Changing a nanobody against a STAS domain-containing protein from Nisaea

The target is a STAS domain-containing protein from Nisaea: MTIIVQSSNTDHDISICGAFDAALAFEAKSAFQLVIDAGGNVRLDMSKTDFIDSSGIGAIVFLYKRLVMQSRTLELHGVNGQPRDLIAMLRLDRAIPTNPLAA

The starting nanobody, numbered sequentially along its chain: QVKLEESGGGLVQAGGSLRLSCAASGRTSSISITGWFRQTPGKERELVAAISSSGIVLHYADSVKGRFTISRDNAKSTVYLQMNSLKPEDTAVYYCAAKSLGGRFAYWGPGTQVTVSS

Computed backbone of the complex, before any changes:
């Protein structure tokens, strides 16, 4: 399981690889805090995220709330499978752009 | 109580490679993230790459994407930065730095010069 952050001066791409459970959510919060401190908008790539639970959802909500407070954006990309089902069931995709169309 | 010491810097031609090492000693169990910053004269320090103590979180600046790789050897308390396809723009003093969870980067090495000639 891996979290990879790629950062420009203004924007960040964060890839979550594996099961986004309590263990990975704990690691993700440290990565998210670095990005929160740096400024800029964030894209969360979940294309290799094969599972998510309440801990993973909580980590995403934590990131979202921190960014919105600073007028910064979060988008979820590549969401599929069980994570897509859970995010839709919780209606989180109504608040956070999820798999947005290019342009 | 954490001491960081860089090694591996030097002069290299563009397109070449260097590997930087950051050896940590002291009370290293509190470290959650170790990273490499670089600084050119007159500019602020730039975070280049970082790795969590577990090795699960990897962070890279876009400017080094695909060229630099951060890794760690926990048995040696050492973090590495493999720098490939070096460009003159990579010329800087490279600093190893470490932080605890929730804190700022508070521990810093003295820095090592990397110079990339064209």
């Amino acid at each position: 399981m891996t979290i990879i952050v790629q950062s420009s001066n203004t924007d960040h791409d964060i890839s979550i690889c594996g099961a986004f459970d309590a263990a990975l959510a704990f690691e993700a919060k440290s990565a998210f805090q670095l990005v929160i401190d740096a400024g800029g908008n964030v894209r969360l790539d979940m294309s290799k995220t094969d599972f998510i639970d309440s801990s993973g959802i909580g980590a995403i909500v934590f990131l979202y709330k921190r960014l919105v407070m600073q007028s910064r954006t979060l988008e979820l990309h590549g969401v599929n499978g069980q994570p897509r089902d859970l995010i839709a069931m919780l209606r989180l995709d109504r608040a956070i752009p999820t798999n947005p169309l290019a342009a | 109580q954490v001491k960081l010491e860089e090694s591996g810097g030097g002069l290299v031609q563009a397109g070449g490679s260097l590997r930087l090492s950051c050896a940590a000693s002291g009370r290293t169990s509190s470290i959650s993230i170790t990273g490499w910053f670089r600084q050119t004269p007159g500019k602020e320090r730039e975070l280049v790459a970082a790795i969590s103590s577990s090795g699960i979180v990897l962070h890279y600046a876009d400017s080094v994407k695909g060229r630099f790789t951060i890794s760690r050897d926990n048995a040696k308390s050492t973090v590495y930065l493999q720098m490939n396809s070096l460009k003159p723009e990579d010329t800087a003093v490279y600093y190893c730095a470490a932080k605890s969870l929730g804190g700022r980067f508070a521990y810093w090495g003295p820095g090592t010069q990397v110079t990339v000639s064209s």

Every structure and binding effect described here is predicted by computation, not measured.

What does S54→N + L58→P do to the starting nanobody, our first reference? In its CDR2, S54 hydrogen-bonds to target E27, and the backbone of L58 pairs with target I3 and V5.

Prediction: Affinity decreases sharply, and no reliable binding pose emerges. Proline lacks a backbone NH, so it may break the strand pairing.

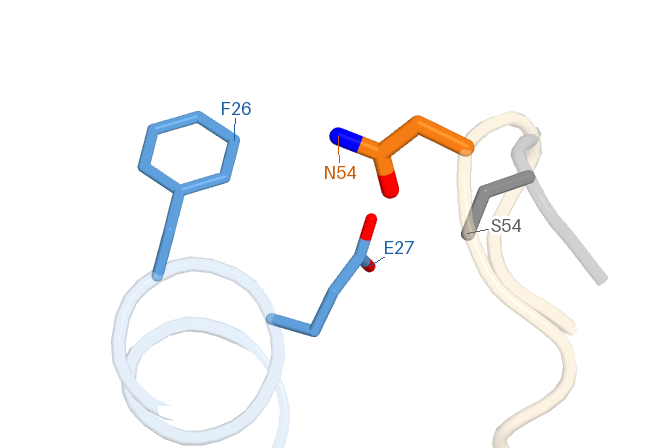
S54→N overlaid on the reference pose near F26 and E27, with the old side chain gray, the new one orange and target residues blue. Only one of the repeated predictions is pictured each time, with dashes for its possible hydrogen bonds; only those that persist from model to model count as bonds in the text.

How about I33→T + L58→Y? The binder's I33, in CDR1, grazes target S30 and L34, while L58 pairs with the target strand.

Prediction: The mutant comes out far behind, its placement uncertain. Threonine may be too polar beside target L34, though tyrosine could also be responsible.

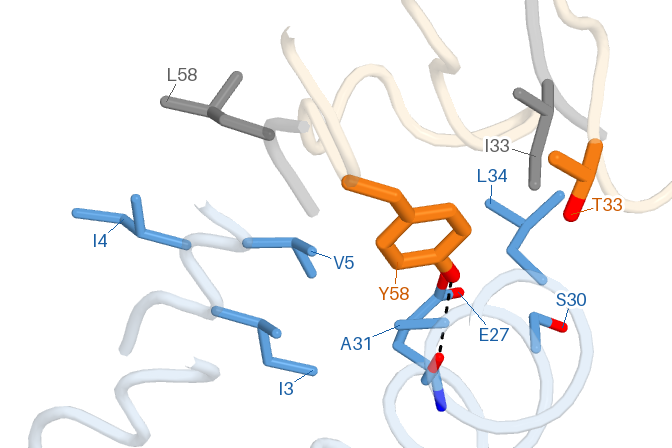
I33→T + L58→Y near target I3, V5, S30 and L34.

What follows from I33→V + S52→T? Like I33, the binder's S52 in CDR2 makes only faint contact, in its case with target E27.

Prediction: These changes are expected to hurt badly. Both are conservative, yet no dependable pose remains, and the old contacts do not explain why.

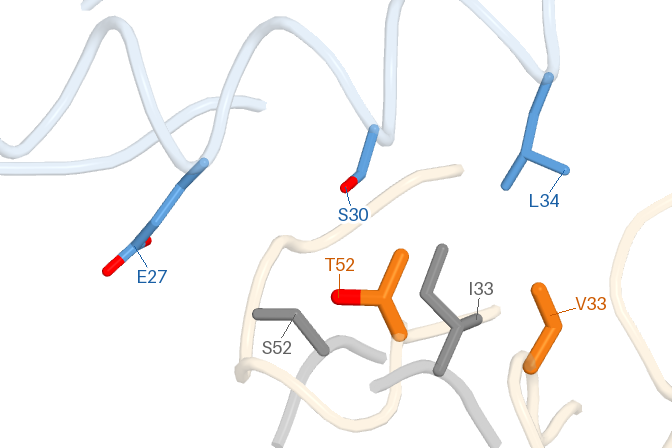
I33→V + S52→T near target E27, S30 and L34.

What happens with I56→Y + V57→R, in CDR2? I56 lies against target M1, T2 and E27 and pairs its backbone with I3. V57 nestles against target I3, E27 and A31.

Prediction: Affinity decreases steeply, with no convincing pose. V57 sits between a target strand and helix, where arginine may not fit.

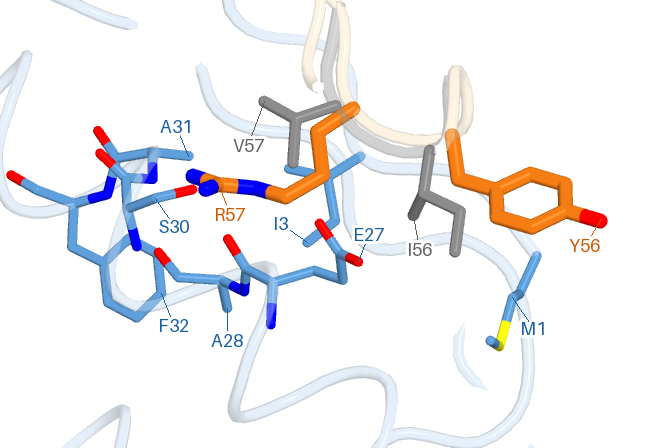
I56→Y + V57→R overlaid on the reference pose near target M1, I3, E27 and A31.

How does S54→R + F105→N fare? S54 bonds to target E27, and the binder's F105, in CDR3, brushes target L34.

Prediction: It falls far behind and cannot be placed reliably. Arginine could in principle pair with glutamate, but may be too long here, and asparagine removes a hydrophobic surface.

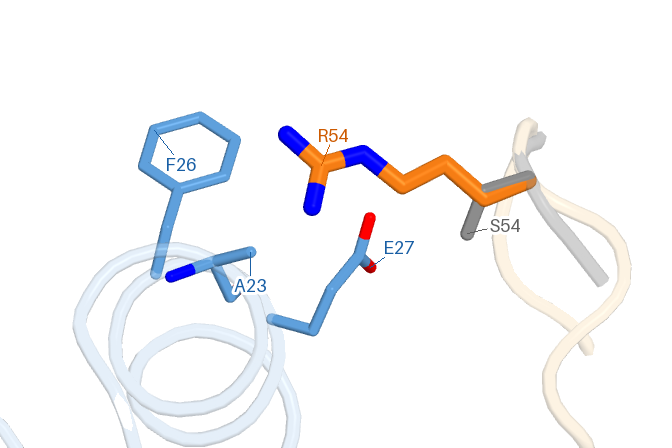
S54→R overlaid on the reference pose near target A23, F26 and E27.

And V57→E + H59→K? V57 touches target I3, E27 and A31, while H59, also in CDR2, rests against target V5 and S7 and hydrogen-bonds to the latter.

Prediction: The pair is expected to reduce affinity greatly, leaving the pose unresolved. A glutamate beside target E27 may be both repelled and partly buried.

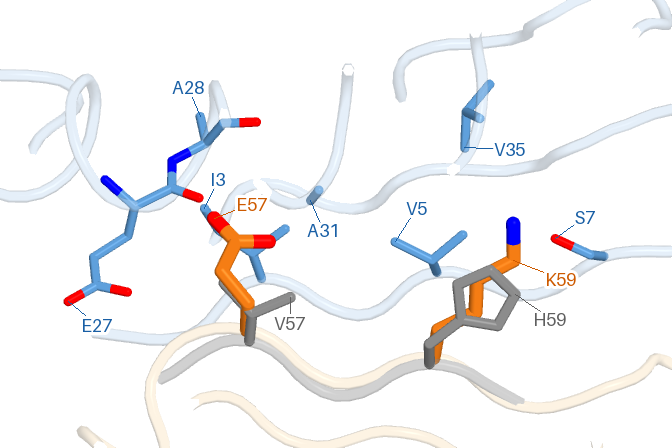
V57→E + H59→K overlaid on the reference pose near target V5, S7, E27 and A31.

What would S52→D + F105→R do? The old side chains only skim target E27 and L34, respectively.

Prediction: Affinity decreases greatly, and no trustworthy pose appears. Plausibly, aspartate repels target E27, or arginine suits the leucine's surroundings poorly.

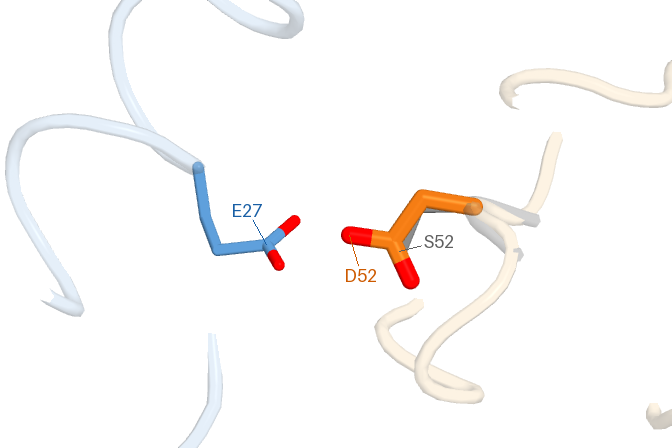
S52→D overlaid on the reference pose near target E27.

Where does L58→F + F105→L land? L58 meets target I3 and V5 through its backbone, and F105 lightly touches target L34.

Prediction: It comes out ahead and becomes the reference. F58 keeps the pairing and adds contact with target T2, which may contribute, while L105 has no lasting contact. The binder's framework residues D62 and K65 gain hydrogen bonds to target Q6. Meanwhile binder V57 loses target A31, H59 its bond to S7, and Y60 its packing against Q6.

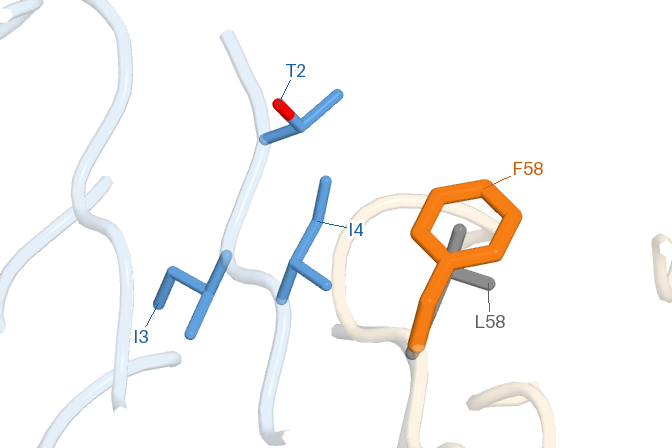
L58→F beside target T2, I3 and I4.

What about S52→D + S54→F? Both serines face target E27, the first loosely and the second through a hydrogen bond.

Prediction: This is expected to hurt severely, and the pose is uncertain. Phenylalanine cannot make that hydrogen bond, and aspartate again brings like charges together.

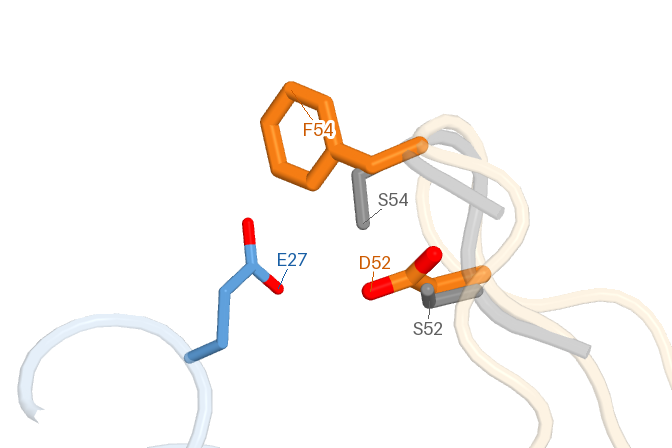
S52→D + S54→F overlaid on the reference pose near target E27.

What is the effect of I56→M + F58→L? I56 covers target M1, T2 and E27, and F58 also touches T2.

Prediction: Affinity decreases by a wide margin, although the backbone pairing survives. M56 touches target L24 and E27, but neither new side chain packs against M1 or T2. Losing that hold on the target's N-terminus may be the cost.

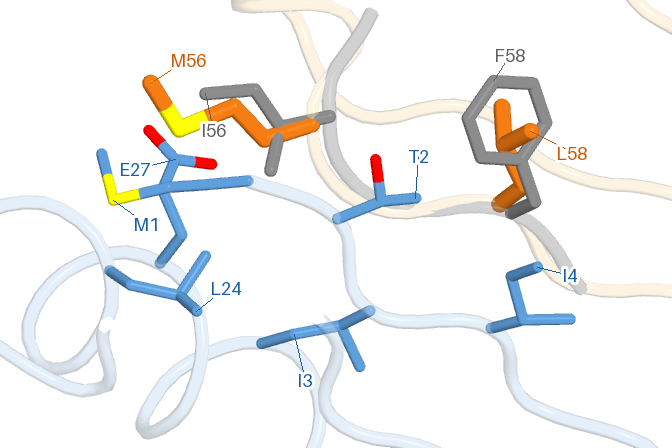
I56→M + F58→L near target M1, T2, L24 and E27.

How would S54→D + F58→K behave? S54 bonds to target E27, and F58 lies over target T2 on the paired strand.

Prediction: The mutant ends up far behind, without a credible pose. Aspartate probably repels target E27, and lysine offers the strand less hydrophobic cover.

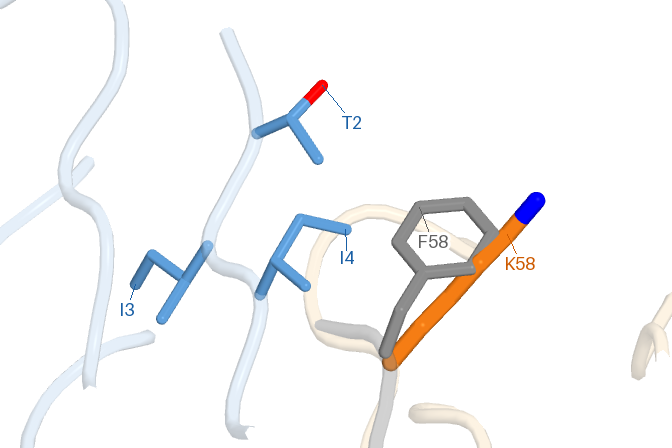
F58→K beside target T2, I3 and I4.

What do V57→L + F58→Q bring? V57 currently contacts target I3 and E27, and F58 contacts target T2 besides pairing with the strand.

Prediction: They are expected to reduce affinity sharply, and no clear pose forms. Leucine may crowd the space valine fills, or glutamine may be too polar.

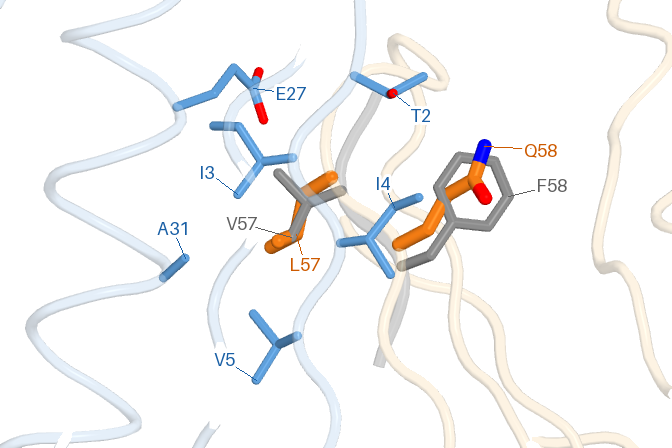
V57→L + F58→Q near target T2, I3, E27 and A31.

What happens in CDR1 with S32→D + I33→L? S32 has no persistent target contact, and I33 just reaches target L34.

Prediction: Affinity increases, making this the reference. D32 still has no stable partner and L33 still only grazes target L34. Binder H59 gains contact with target A31, while D62 and K65 lose their bonds to target Q6. These contacts do not readily explain the gain.

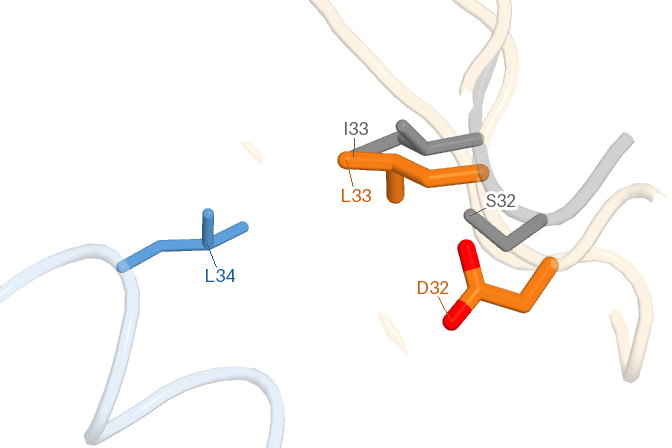
S32→D + I33→L near target L34.

How does F58→L + L105→W compare? F58 touches target T2, whereas L105 makes no regular contact.

Prediction: The pair is expected to enhance affinity, and the mutant takes over as the reference. L58 keeps the backbone pairing but gives up target T2, and W105 brushes target L34. Binder D32 now hydrogen-bonds to target S30, and L33 packs against target S30 and L34, while H59 loses A31. Tryptophan may help seat CDR1 on the helix, though its effect is not isolated.

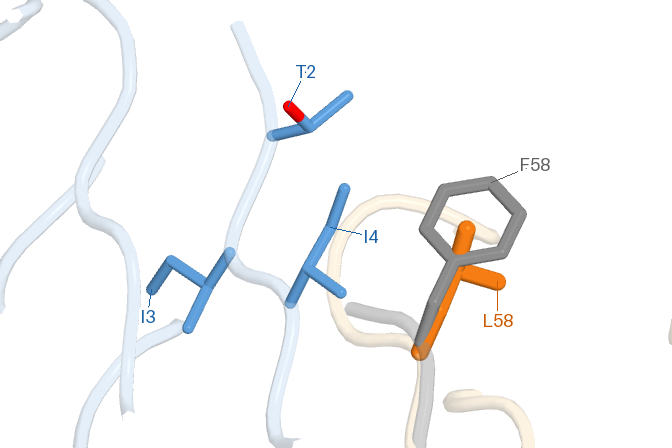
F58→L beside target T2, I3 and I4.

What comes of D32→S + S100→P? D32 bonds to target S30, and the binder's S100, in CDR3, has no consistent contact.

Prediction: The mutant comes out behind. S32 only grazes target S30, and P100 finds no partner. The lost hydrogen bond is a plausible cause, though proline may also alter the loop.

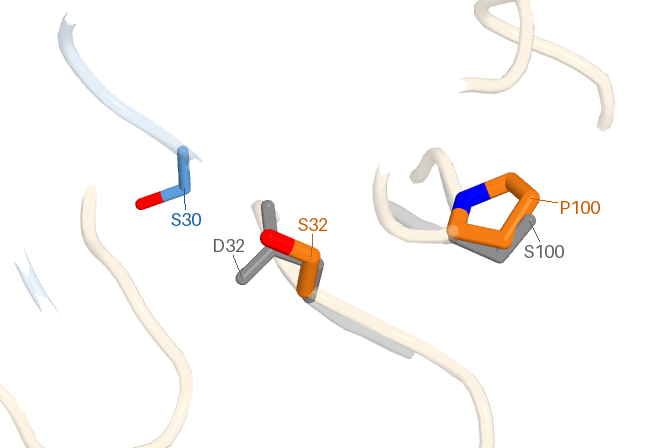
D32→S + S100→P near target S30.

And S54→Y + V57→I? S54 bonds to target E27, and V57 fits against target I3, E27 and A31.

Prediction: Affinity decreases heavily, with no secure pose. Both side chains grow, suggesting limited room around target E27.

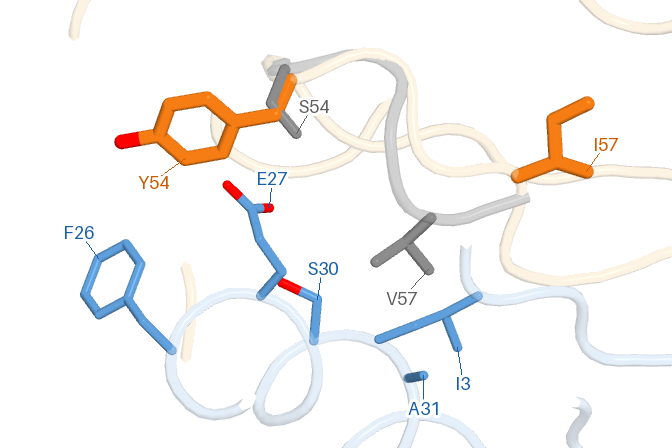
S54→Y + V57→I overlaid on the reference pose near target I3, F26, E27 and A31.

What does D32→P + V57→T yield? D32 holds target S30, and V57 contacts target I3, E27 and A31.

Prediction: It is expected to hurt considerably. T57 keeps target I3 and hydrogen-bonds to E27, but loses A31. P32 makes no lasting contact, binder L33 leaves target S30 and L34, and framework L47 also leaves L34. The new bond apparently cannot offset a looser hold on the helix.

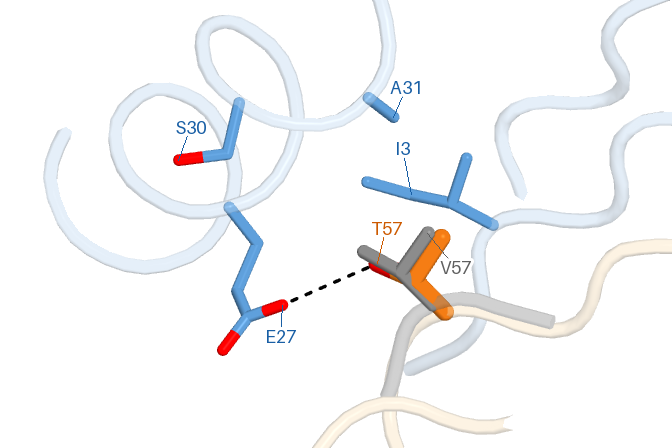
V57→T near target I3, E27, S30 and A31.

How does D32→S + W105→F turn out? D32 bonds to target S30, and W105 skims target L34.

Prediction: The mutant comes out far behind. Neither new residue keeps a regular contact, and binder L33 loses target S30. The drop exceeds that of the other D32→S mutant, hinting that tryptophan supports this patch.

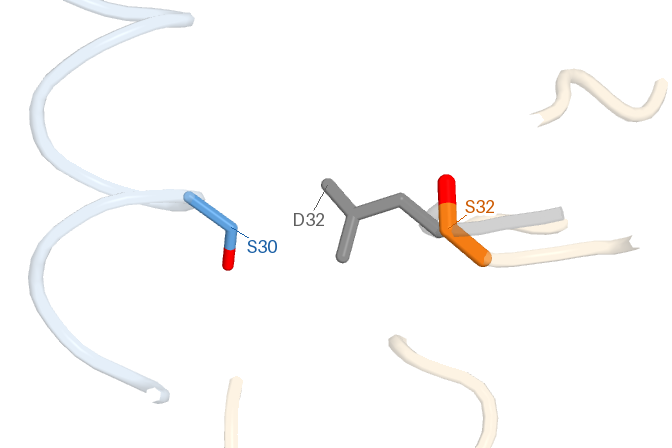
D32→S near target S30.

The best design overall is the reference reached with F58→L + L105→W. It differs from the start by S32→D + I33→L + F105→W, has a confidently modelled interface, and comes out far ahead in the prediction.

Its sequence: QVKLEESGGGLVQAGGSLRLSCAASGRTSSIDLTGWFRQTPGKERELVAAISSSGIVLHYADSVKGRFTISRDNAKSTVYLQMNSLKPEDTAVYYCAAKSLGGRWAYWGPGTQVTVSS

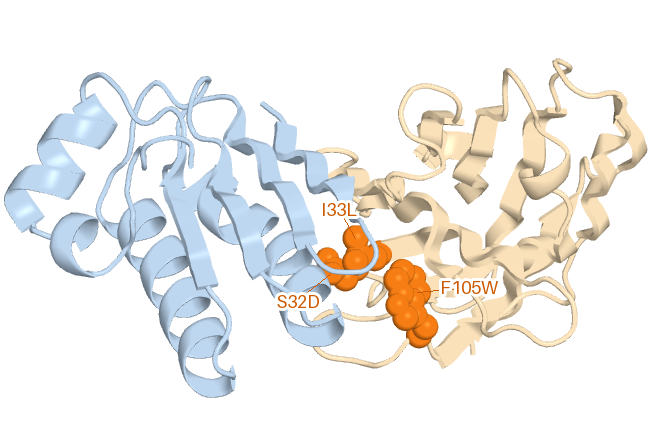
The whole final complex, with the target pale blue, the binder pale orange and side chains that differ from the start as orange spheres.

The predictions favor a binder that pairs its backbone with the target's N-terminal strand, using binder I56, L58, Y60 and D62 against target I3, V5 and S7. Along this stretch they favor isoleucine at 56 over target M1 and T2, a compact valine at 57 between strand and helix, leucine or phenylalanine at 58, and histidine at 59 bonding to target S7.

On the target helix, they favor small serines at binder positions 52 and 54 near E27, aspartate at 32 bonding to S30, and leucine at 33 against S30 and L34, with tryptophan at 105 nearby.

They disfavor acidic or bulkier side chains near target E27, proline in the paired strand, and polar replacements at binder positions 57, 58 and 105. Because the changes all come in pairs, each single-position preference remains an inference.